# Fitting a helical minibinder to a PALP domain

How can a helix cover a patch of hydrocarbon side chains while also satisfying the backbone groups and charges around it? Burying nonpolar surface is favorable, but polar groups stripped of water need new partners. This site, on a tryptophan synthase beta chain-like PALP domain-containing protein from Bacteroidota, poses that problem for an 83-residue minibinder.

Target sequence: MSSLNSKSLKKGIICSSASNHAQGVAYACNKLNVKGIIYMPITTPLQKIDQVNYFGKKSIEIILTGNTYDGAQQAAMAHSIESNIEFINPFDDLKVIEGPATVGM

Starting binder: MSEEEQEELFEKILDLAEKIMEDFDEEYIEQIYKLMGEDKQGKLKEVIDDYIKKLKDGDLSISSKIYFLTEIMAIAFEEENNQ

A model of the two together, with the target as the first chain:
């Protein structure tokens, strides 16, 4: 129970977002002292990047890749799978995913 | 609103989310709904209900807590552009 806290923090979390969602993730990571890796497309306005950094402070790392949101998201998901770091999906996407799993079994 | 006022609001939201996570007092839930505004209450209710379901299933993991808090804050930030 006292647990392996260094391992249990899971190398942090990963998300992809260039919207205000990323600011919320960054804010939470900072307050919880959890590392957050935030993928954004290379076209993300500098002002958005600055805002995410402002809220995330030292707890986050921003990775710019992909020409579109989908490209950045694909890179984030690949990183999550390869490194076994948890991917945090926007909840709007999750409400669709939850339905089939509940009904199917 | 000023940057300072916005940060104070977000700190209140996160504090309430942590209290909801630890003690499902309806007063905390009503307070966070009031701070978030009406257009976000549907999403907020879904996130809270999902976390309650995880707790009923015995999931007390740090991952589930981080997910809950990050989604609450994402909703708080996302209202303006995610339509």
């Amino acid at each position: 129970m006292s647990s392996l806290n260094s391992k249990s923090l899971k190398k942090g979390i990963i998300c992809s977002s260039a919207s205000n969602h990323a600011q919320g993730v960054a804010y939470a990571c900072n307050k919880l002292n959890v590392k957050g890796i935030i993928y954004m497309p290379i076209t993300t306005p500098l002002q958005k990047i600055d805002q995410v950094n402002y809220f995330g402070k030292k707890s986050i790392e921003i990775i710019l890749t992909g020409n579109t949101y989908d490209g950045a998201q694909q890179a984030a998901m690949a990183h999550s799978i390869e490194s076994n770091i948890e991917f945090i999906n926007p909840f709007d996407d999750l409400k669709v995913i939850e339905g089939p799993a509940t009904v199917g079994m | 609103m000023s940057e300072e006022e916005q940060e104070e609001l977000f700190e209140k939201i996160l504090d309430l989310a942590e209290k909801i996570m630890e003690d499902f007092d309806e007063e905390y839930i009503e307070q966070i709904y009031k701070l978030m505004g009406e257009d976000k209450q549907g999403k907020l209710k879904e996130v809270i209900d999902d976390y309650i379901k995880k707790l009923k299933d015995g999931d007390l993991s740090i991952s589930s807590k981080i997910y809950f808090l990050t989604e609450i804050m994402a909703i708080a930030f996302e209202e303006e552009n995610n339509q």

All structures and binding outcomes here are computed, and none has been checked by experiment. Residues belong to the binder unless identified as the target's.

## Candidate 1

Judge the E71Y variant: does binding to the target drop?

Prediction: No, it holds steady. On helix 4, glutamate lies against target P90 and F91, whereas tyrosine meets target L94. F77 loses its backbone hydrogen bond to target N20. The exchange appears roughly even, and the starting design remains the current lead.

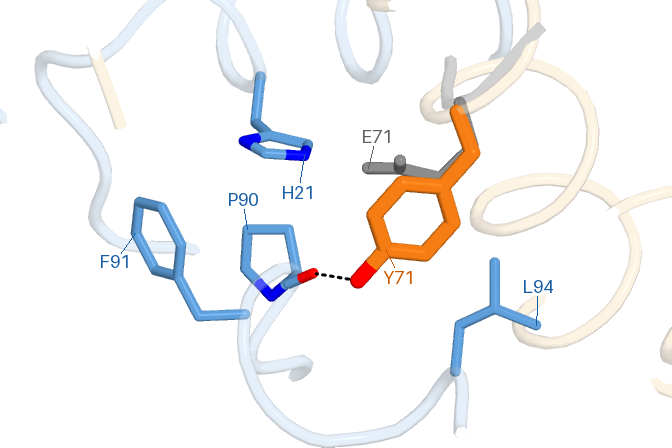
E71Y near target H21, P90, F91 and L94 (blue), with the old side chain (gray) overlaid on the new pose and side chain (orange). Each close-up shows one of several predicted models, with close polar atoms joined by dashes; the text counts only contacts that most of the models share.

## Candidate 2

What happens to binding when the binder carries S63F?

Prediction: It probably improves greatly. The helix 4 serine hydrogen-bonds to target E86, while phenylalanine rests against target S8, I13 and E86. The binder shifts, bringing I62 to target L4, and I66 to target L4 and L9. Greater nonpolar burial likely explains the gain. S63F is carried forward.

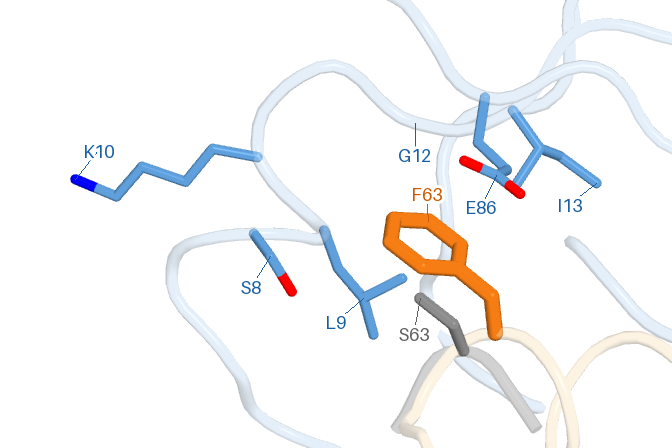
S63F beside target S8, L9, I13 and E86.

## Candidate 3

Is E7Y+Y67F a stronger or weaker binder than the current lead?

Prediction: Far weaker. On helix 1, position 7 trades a glancing contact with target Y27 for packing against target F55. On helix 4, F67 still meets target I88 but loses the hydrogen bonds to the backbone of target N89 and F91. The binder moves, shedding helix 1 contacts with target Y27 and K31. The missing hydroxyl may matter, but either mutation could be responsible.

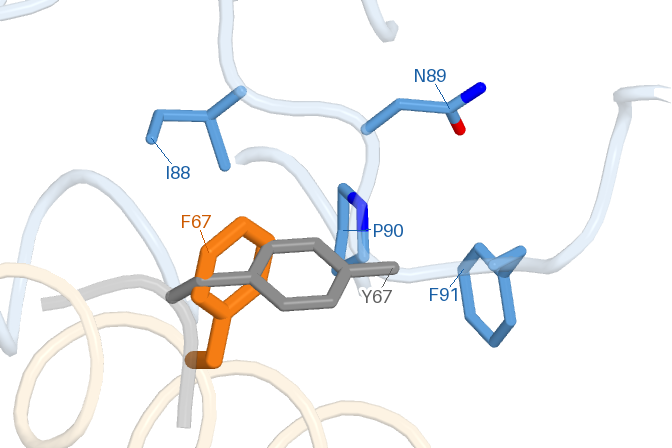
Y67F beside target I88, N89, P90 and F91.

## Candidate 4

What does E78T do to affinity for the target?

Prediction: It leaves it about the same. This loop glutamate sits near the like charge of target D92, while threonine only grazes target N20. Any relief from repulsion may be offset as I62 and I66 lose target L4. The mutation is not kept.

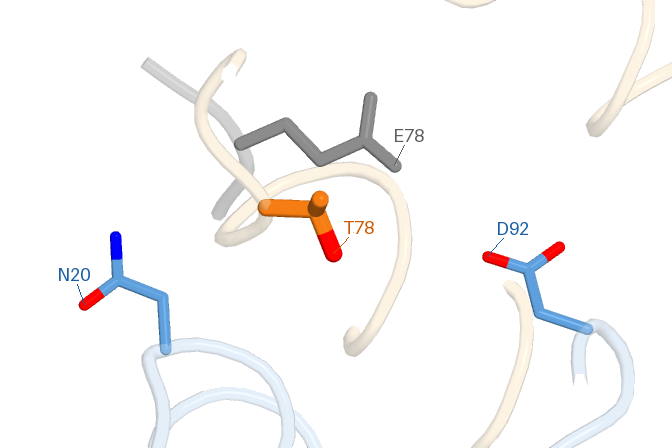
E78T near target N20 and D92.

## Candidate 5

Would E18A+A74V strengthen the binder's grip?

Prediction: No, it weakens it sharply. On helix 1, E18 only brushes target M1 and L32, whereas A18 contacts target K31. On helix 4, either residue at 74 meets target H21. The binder shifts, and F10, E11 and L14 lose contacts with target Y27 and K31. Branched valine may crowd the interface, though its effect is not isolated.

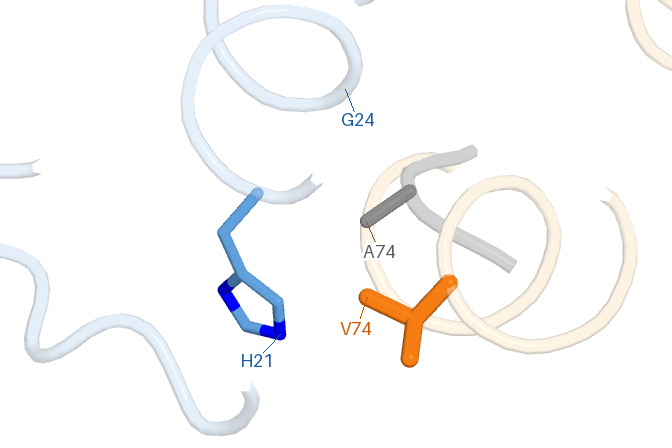
A74V beside target H21 and G24.

## Candidate 6

Judge the I62D+I66F variant: does binding drop?

Prediction: No, it climbs. Both helix 4 isoleucines touch target L4 and L9. D62 keeps the latter contact and hydrogen-bonds to the backbone of target S6. F66 reaches into a pocket formed by target L9, I13, A28, C29, L32, V34 and I88. A polar anchor and a buried ring could each help, and both are carried forward.

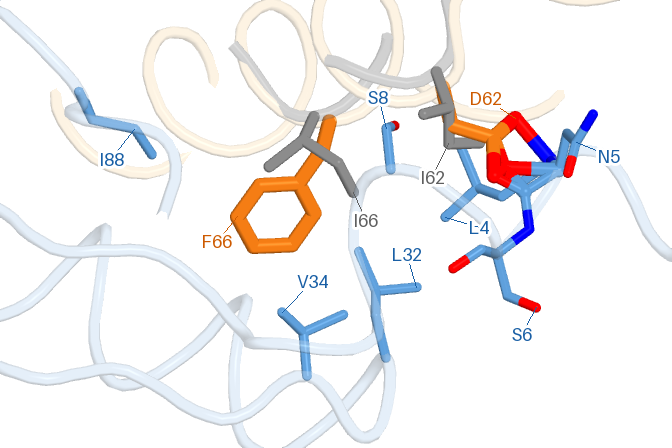
I62D+I66F among target L4, S6, L32, V34 and I88.

## Candidate 7

What happens to binding with E46M?

Prediction: It probably stays level. Methionine preserves this helix 3 position's contact with target F91 but gives up the salt bridge to target K95, suggesting that the bridge contributes little. The current lead stands.

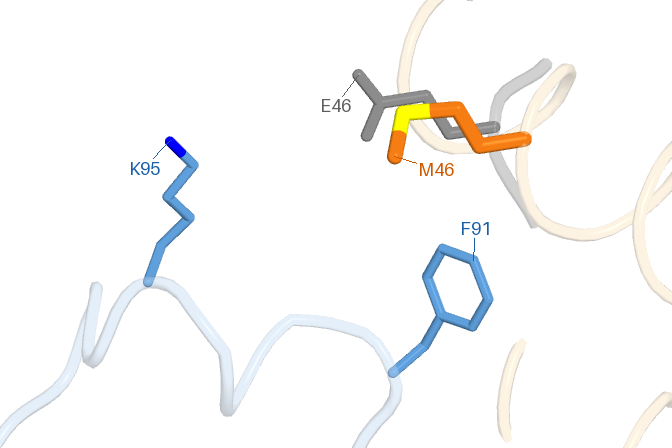
E46M beside target F91 and K95.

## Candidate 8

Is E22M+F66M stronger or weaker than the current lead?

Prediction: Neither, it is about on par. Position 22 on helix 1 goes from skimming target S3 to having no lasting contact. M66 retains target L9, C29, L32 and V34 but loses target I13, A28 and I88, while T70 picks up target I88. Flexible methionine seems an adequate pocket filler, but neither mutation is kept.

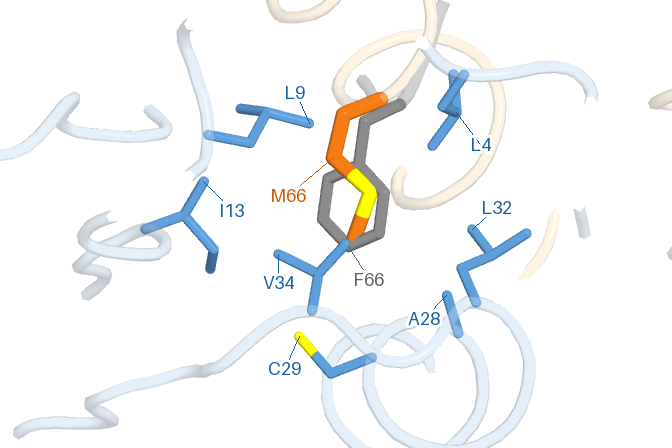
F66M among target L9, C29, L32 and V34.

## Candidate 9

What does F66A+E78K do to affinity?

Prediction: It reduces it. Alanine vacates the pocket and scarcely reaches target L9, and Y67 loses its hydrogen bond to the backbone of target F91. K78 turns repulsion with target D92 into a salt bridge, which apparently cannot repay the lost packing.

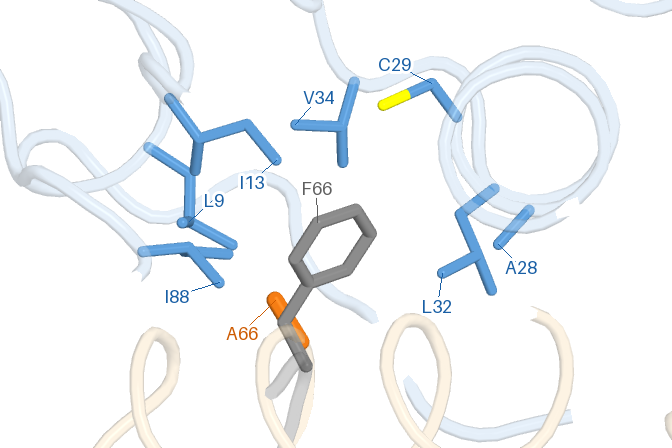
F66A amid target L9, I13, L32, V34 and I88.

## Candidate 10

Would E7K+E71W tighten the hold on the target?

Prediction: No, it loosens it greatly. K7 forfeits a hydrogen bond to target Y54. In the current lead, E71 hydrogen-bonds to target H21 and the backbone of target F91. Tryptophan covers target H21, P90, F91 and L94 but makes neither bond. The binder shifts, and F10 and E11 lose contacts with target Y27 and K31. Either mutation could contribute.

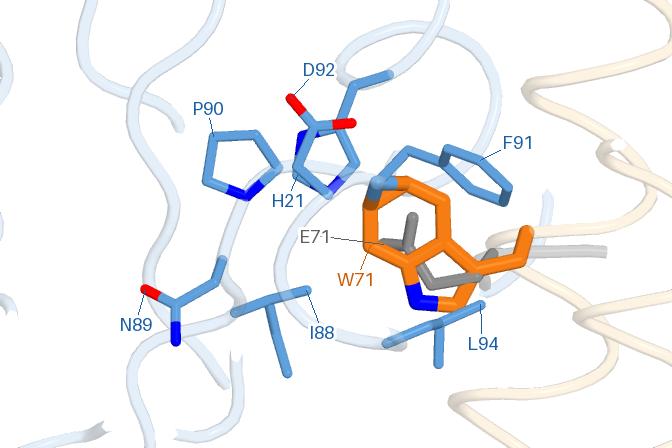
E71W beside target H21, P90, F91 and L94.

## Candidate 11

Judge E71Y on the current lead: does binding drop?

Prediction: Yes, it drops. Tyrosine touches target F91 and bonds to the backbone of target N89, but sacrifices glutamate's hydrogen bonds to target H21 and F91. E71 lacks those bonds in the starting design, which may explain why the same mutation is neutral there.

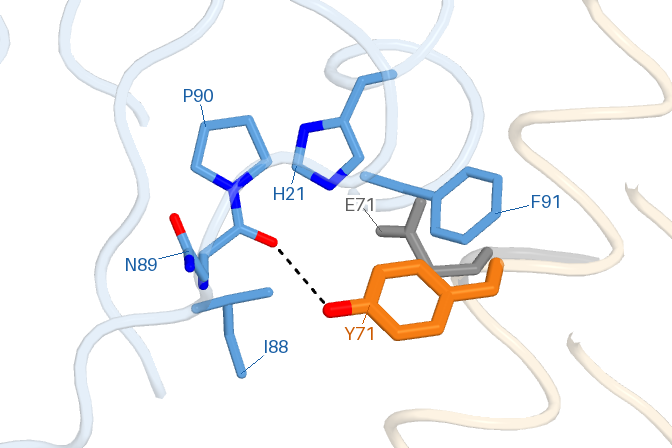
E71Y near target H21, N89 and F91.

## Candidate 12

What happens to binding when the binder carries E46R+F63Y?

Prediction: It probably stays level. R46 remains against target F91 and switches its salt bridge from target K95 to target D92. The ring at 63 keeps target E86 and exchanges target I88 for target L9 and I13. These look like comparable interactions, and the current lead is unchanged.

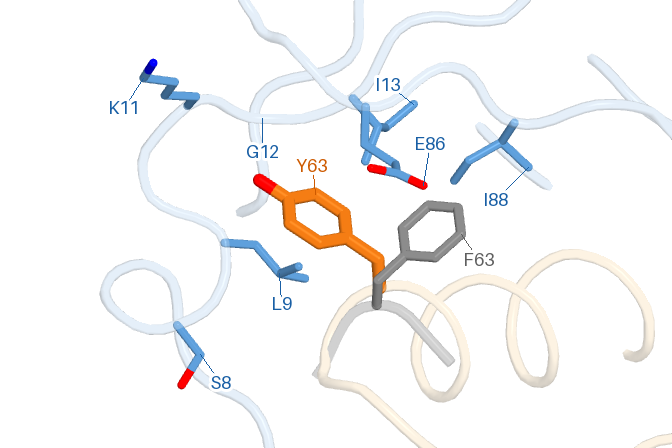
F63Y among target L9, I13, E86 and I88.

## Candidate 13

Is T70A a stronger or weaker binder than the current lead?

Prediction: Stronger. Both side chains sit against target V25, so the contacts do not explain the gain. Alanine favors helices and has no hydroxyl to bury, either of which might help in helix 4. T70A is carried forward.

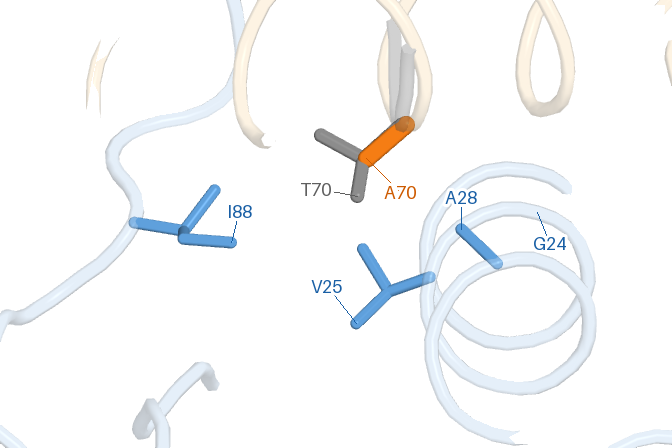
T70A facing target G24, V25, A28 and I88.

## Candidate 14

What does F10M+E71Y do to affinity?

Prediction: It lowers it. On helix 1, F10 leans on target Y27, whereas methionine finds no stable partner. Y71 again replaces glutamate's hydrogen bonds with a bond to the backbone of target N89. The binder moves, and D62 loses its bond to target S6. Since E71Y alone is unfavorable in candidate 11, the cost of F10M is uncertain.

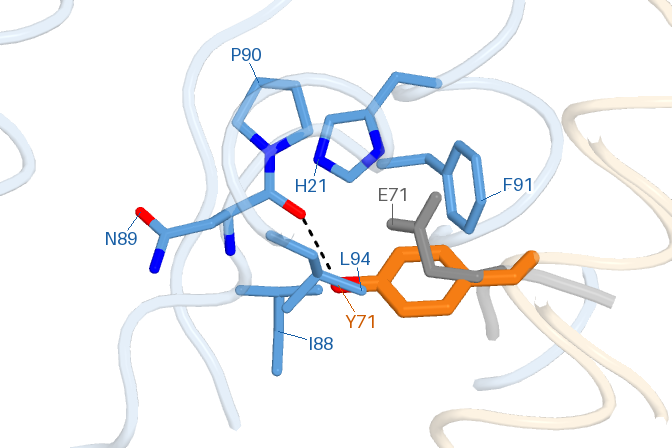
E71Y beside target H21, N89, F91 and L94.

## Candidate 15

Would E3L strengthen the binder's grip?

Prediction: No, binding stays roughly where it is. E3 on helix 1 has no consistent partner, while leucine reaches target Y54. Elsewhere, F10 gains target F55 and A70 loses target V25. The changes may balance out, and E3L is not kept.

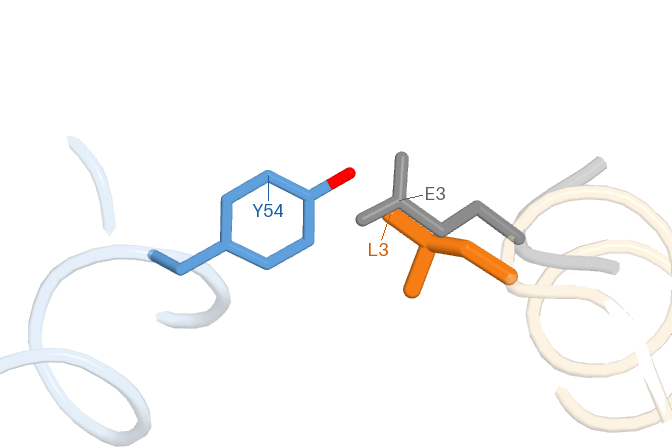
E3L beside target Y54.

## Candidate 16

Judge the F66L variant: does binding drop?

Prediction: Yes, it drops. Leucine retains much of the pocket but misses target V34 and I88, and hydrogen bonds from E11 to target Y27 and from D62 to target S6 disappear. Methionine, tolerated in candidate 8, still touches target V34, so reach and shape may matter beyond hydrophobicity. F66 stays.

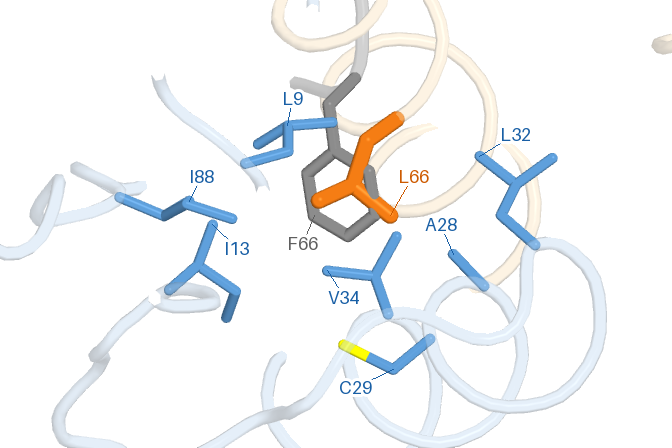
F66L among target L9, I13, L32, V34 and I88.

## What this target wants from a binder

The best design is candidate 13, carrying I62D+S63F+I66F+T70A. It is predicted to bind far better than the start, with a confidently modelled interface.

Final binder: MSEEEQEELFEKILDLAEKIMEDFDEEYIEQIYKLMGEDKQGKLKEVIDDYIKKLKDGDLSDFSKFYFLAEIMAIAFEEENNQ

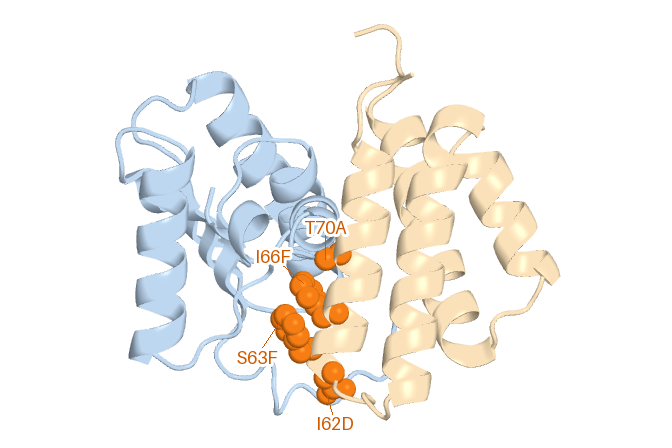
The final complex, with the target pale blue, the binder pale orange and the mutated side chains as orange spheres.

Helix 4 carries most of the interface. The predictions favor an aromatic ring at 63 beside target I13 and E86, a small alanine at 70 against target V25, and a long-reaching nonpolar side chain at 66, with phenylalanine touching the most of the pocket. Around this core they favor hydrogen bonds to the target backbone from E71, and possibly from D62 and Y67, whose effects are not isolated. F10, E11 and L14 add support from helix 1 at target Y27 and K31, and every large predicted setback disturbs these contacts.

The predictions argue against alanine or leucine at 66 and against a bulky ring at 71 once glutamate's hydrogen bonds are in place. Paired mutations also suggest caution about removing the hydroxyl at 67 or enlarging 74. Changing peripheral charges at 3, 22, 46 or 78 brings no predicted gain in the combinations tried.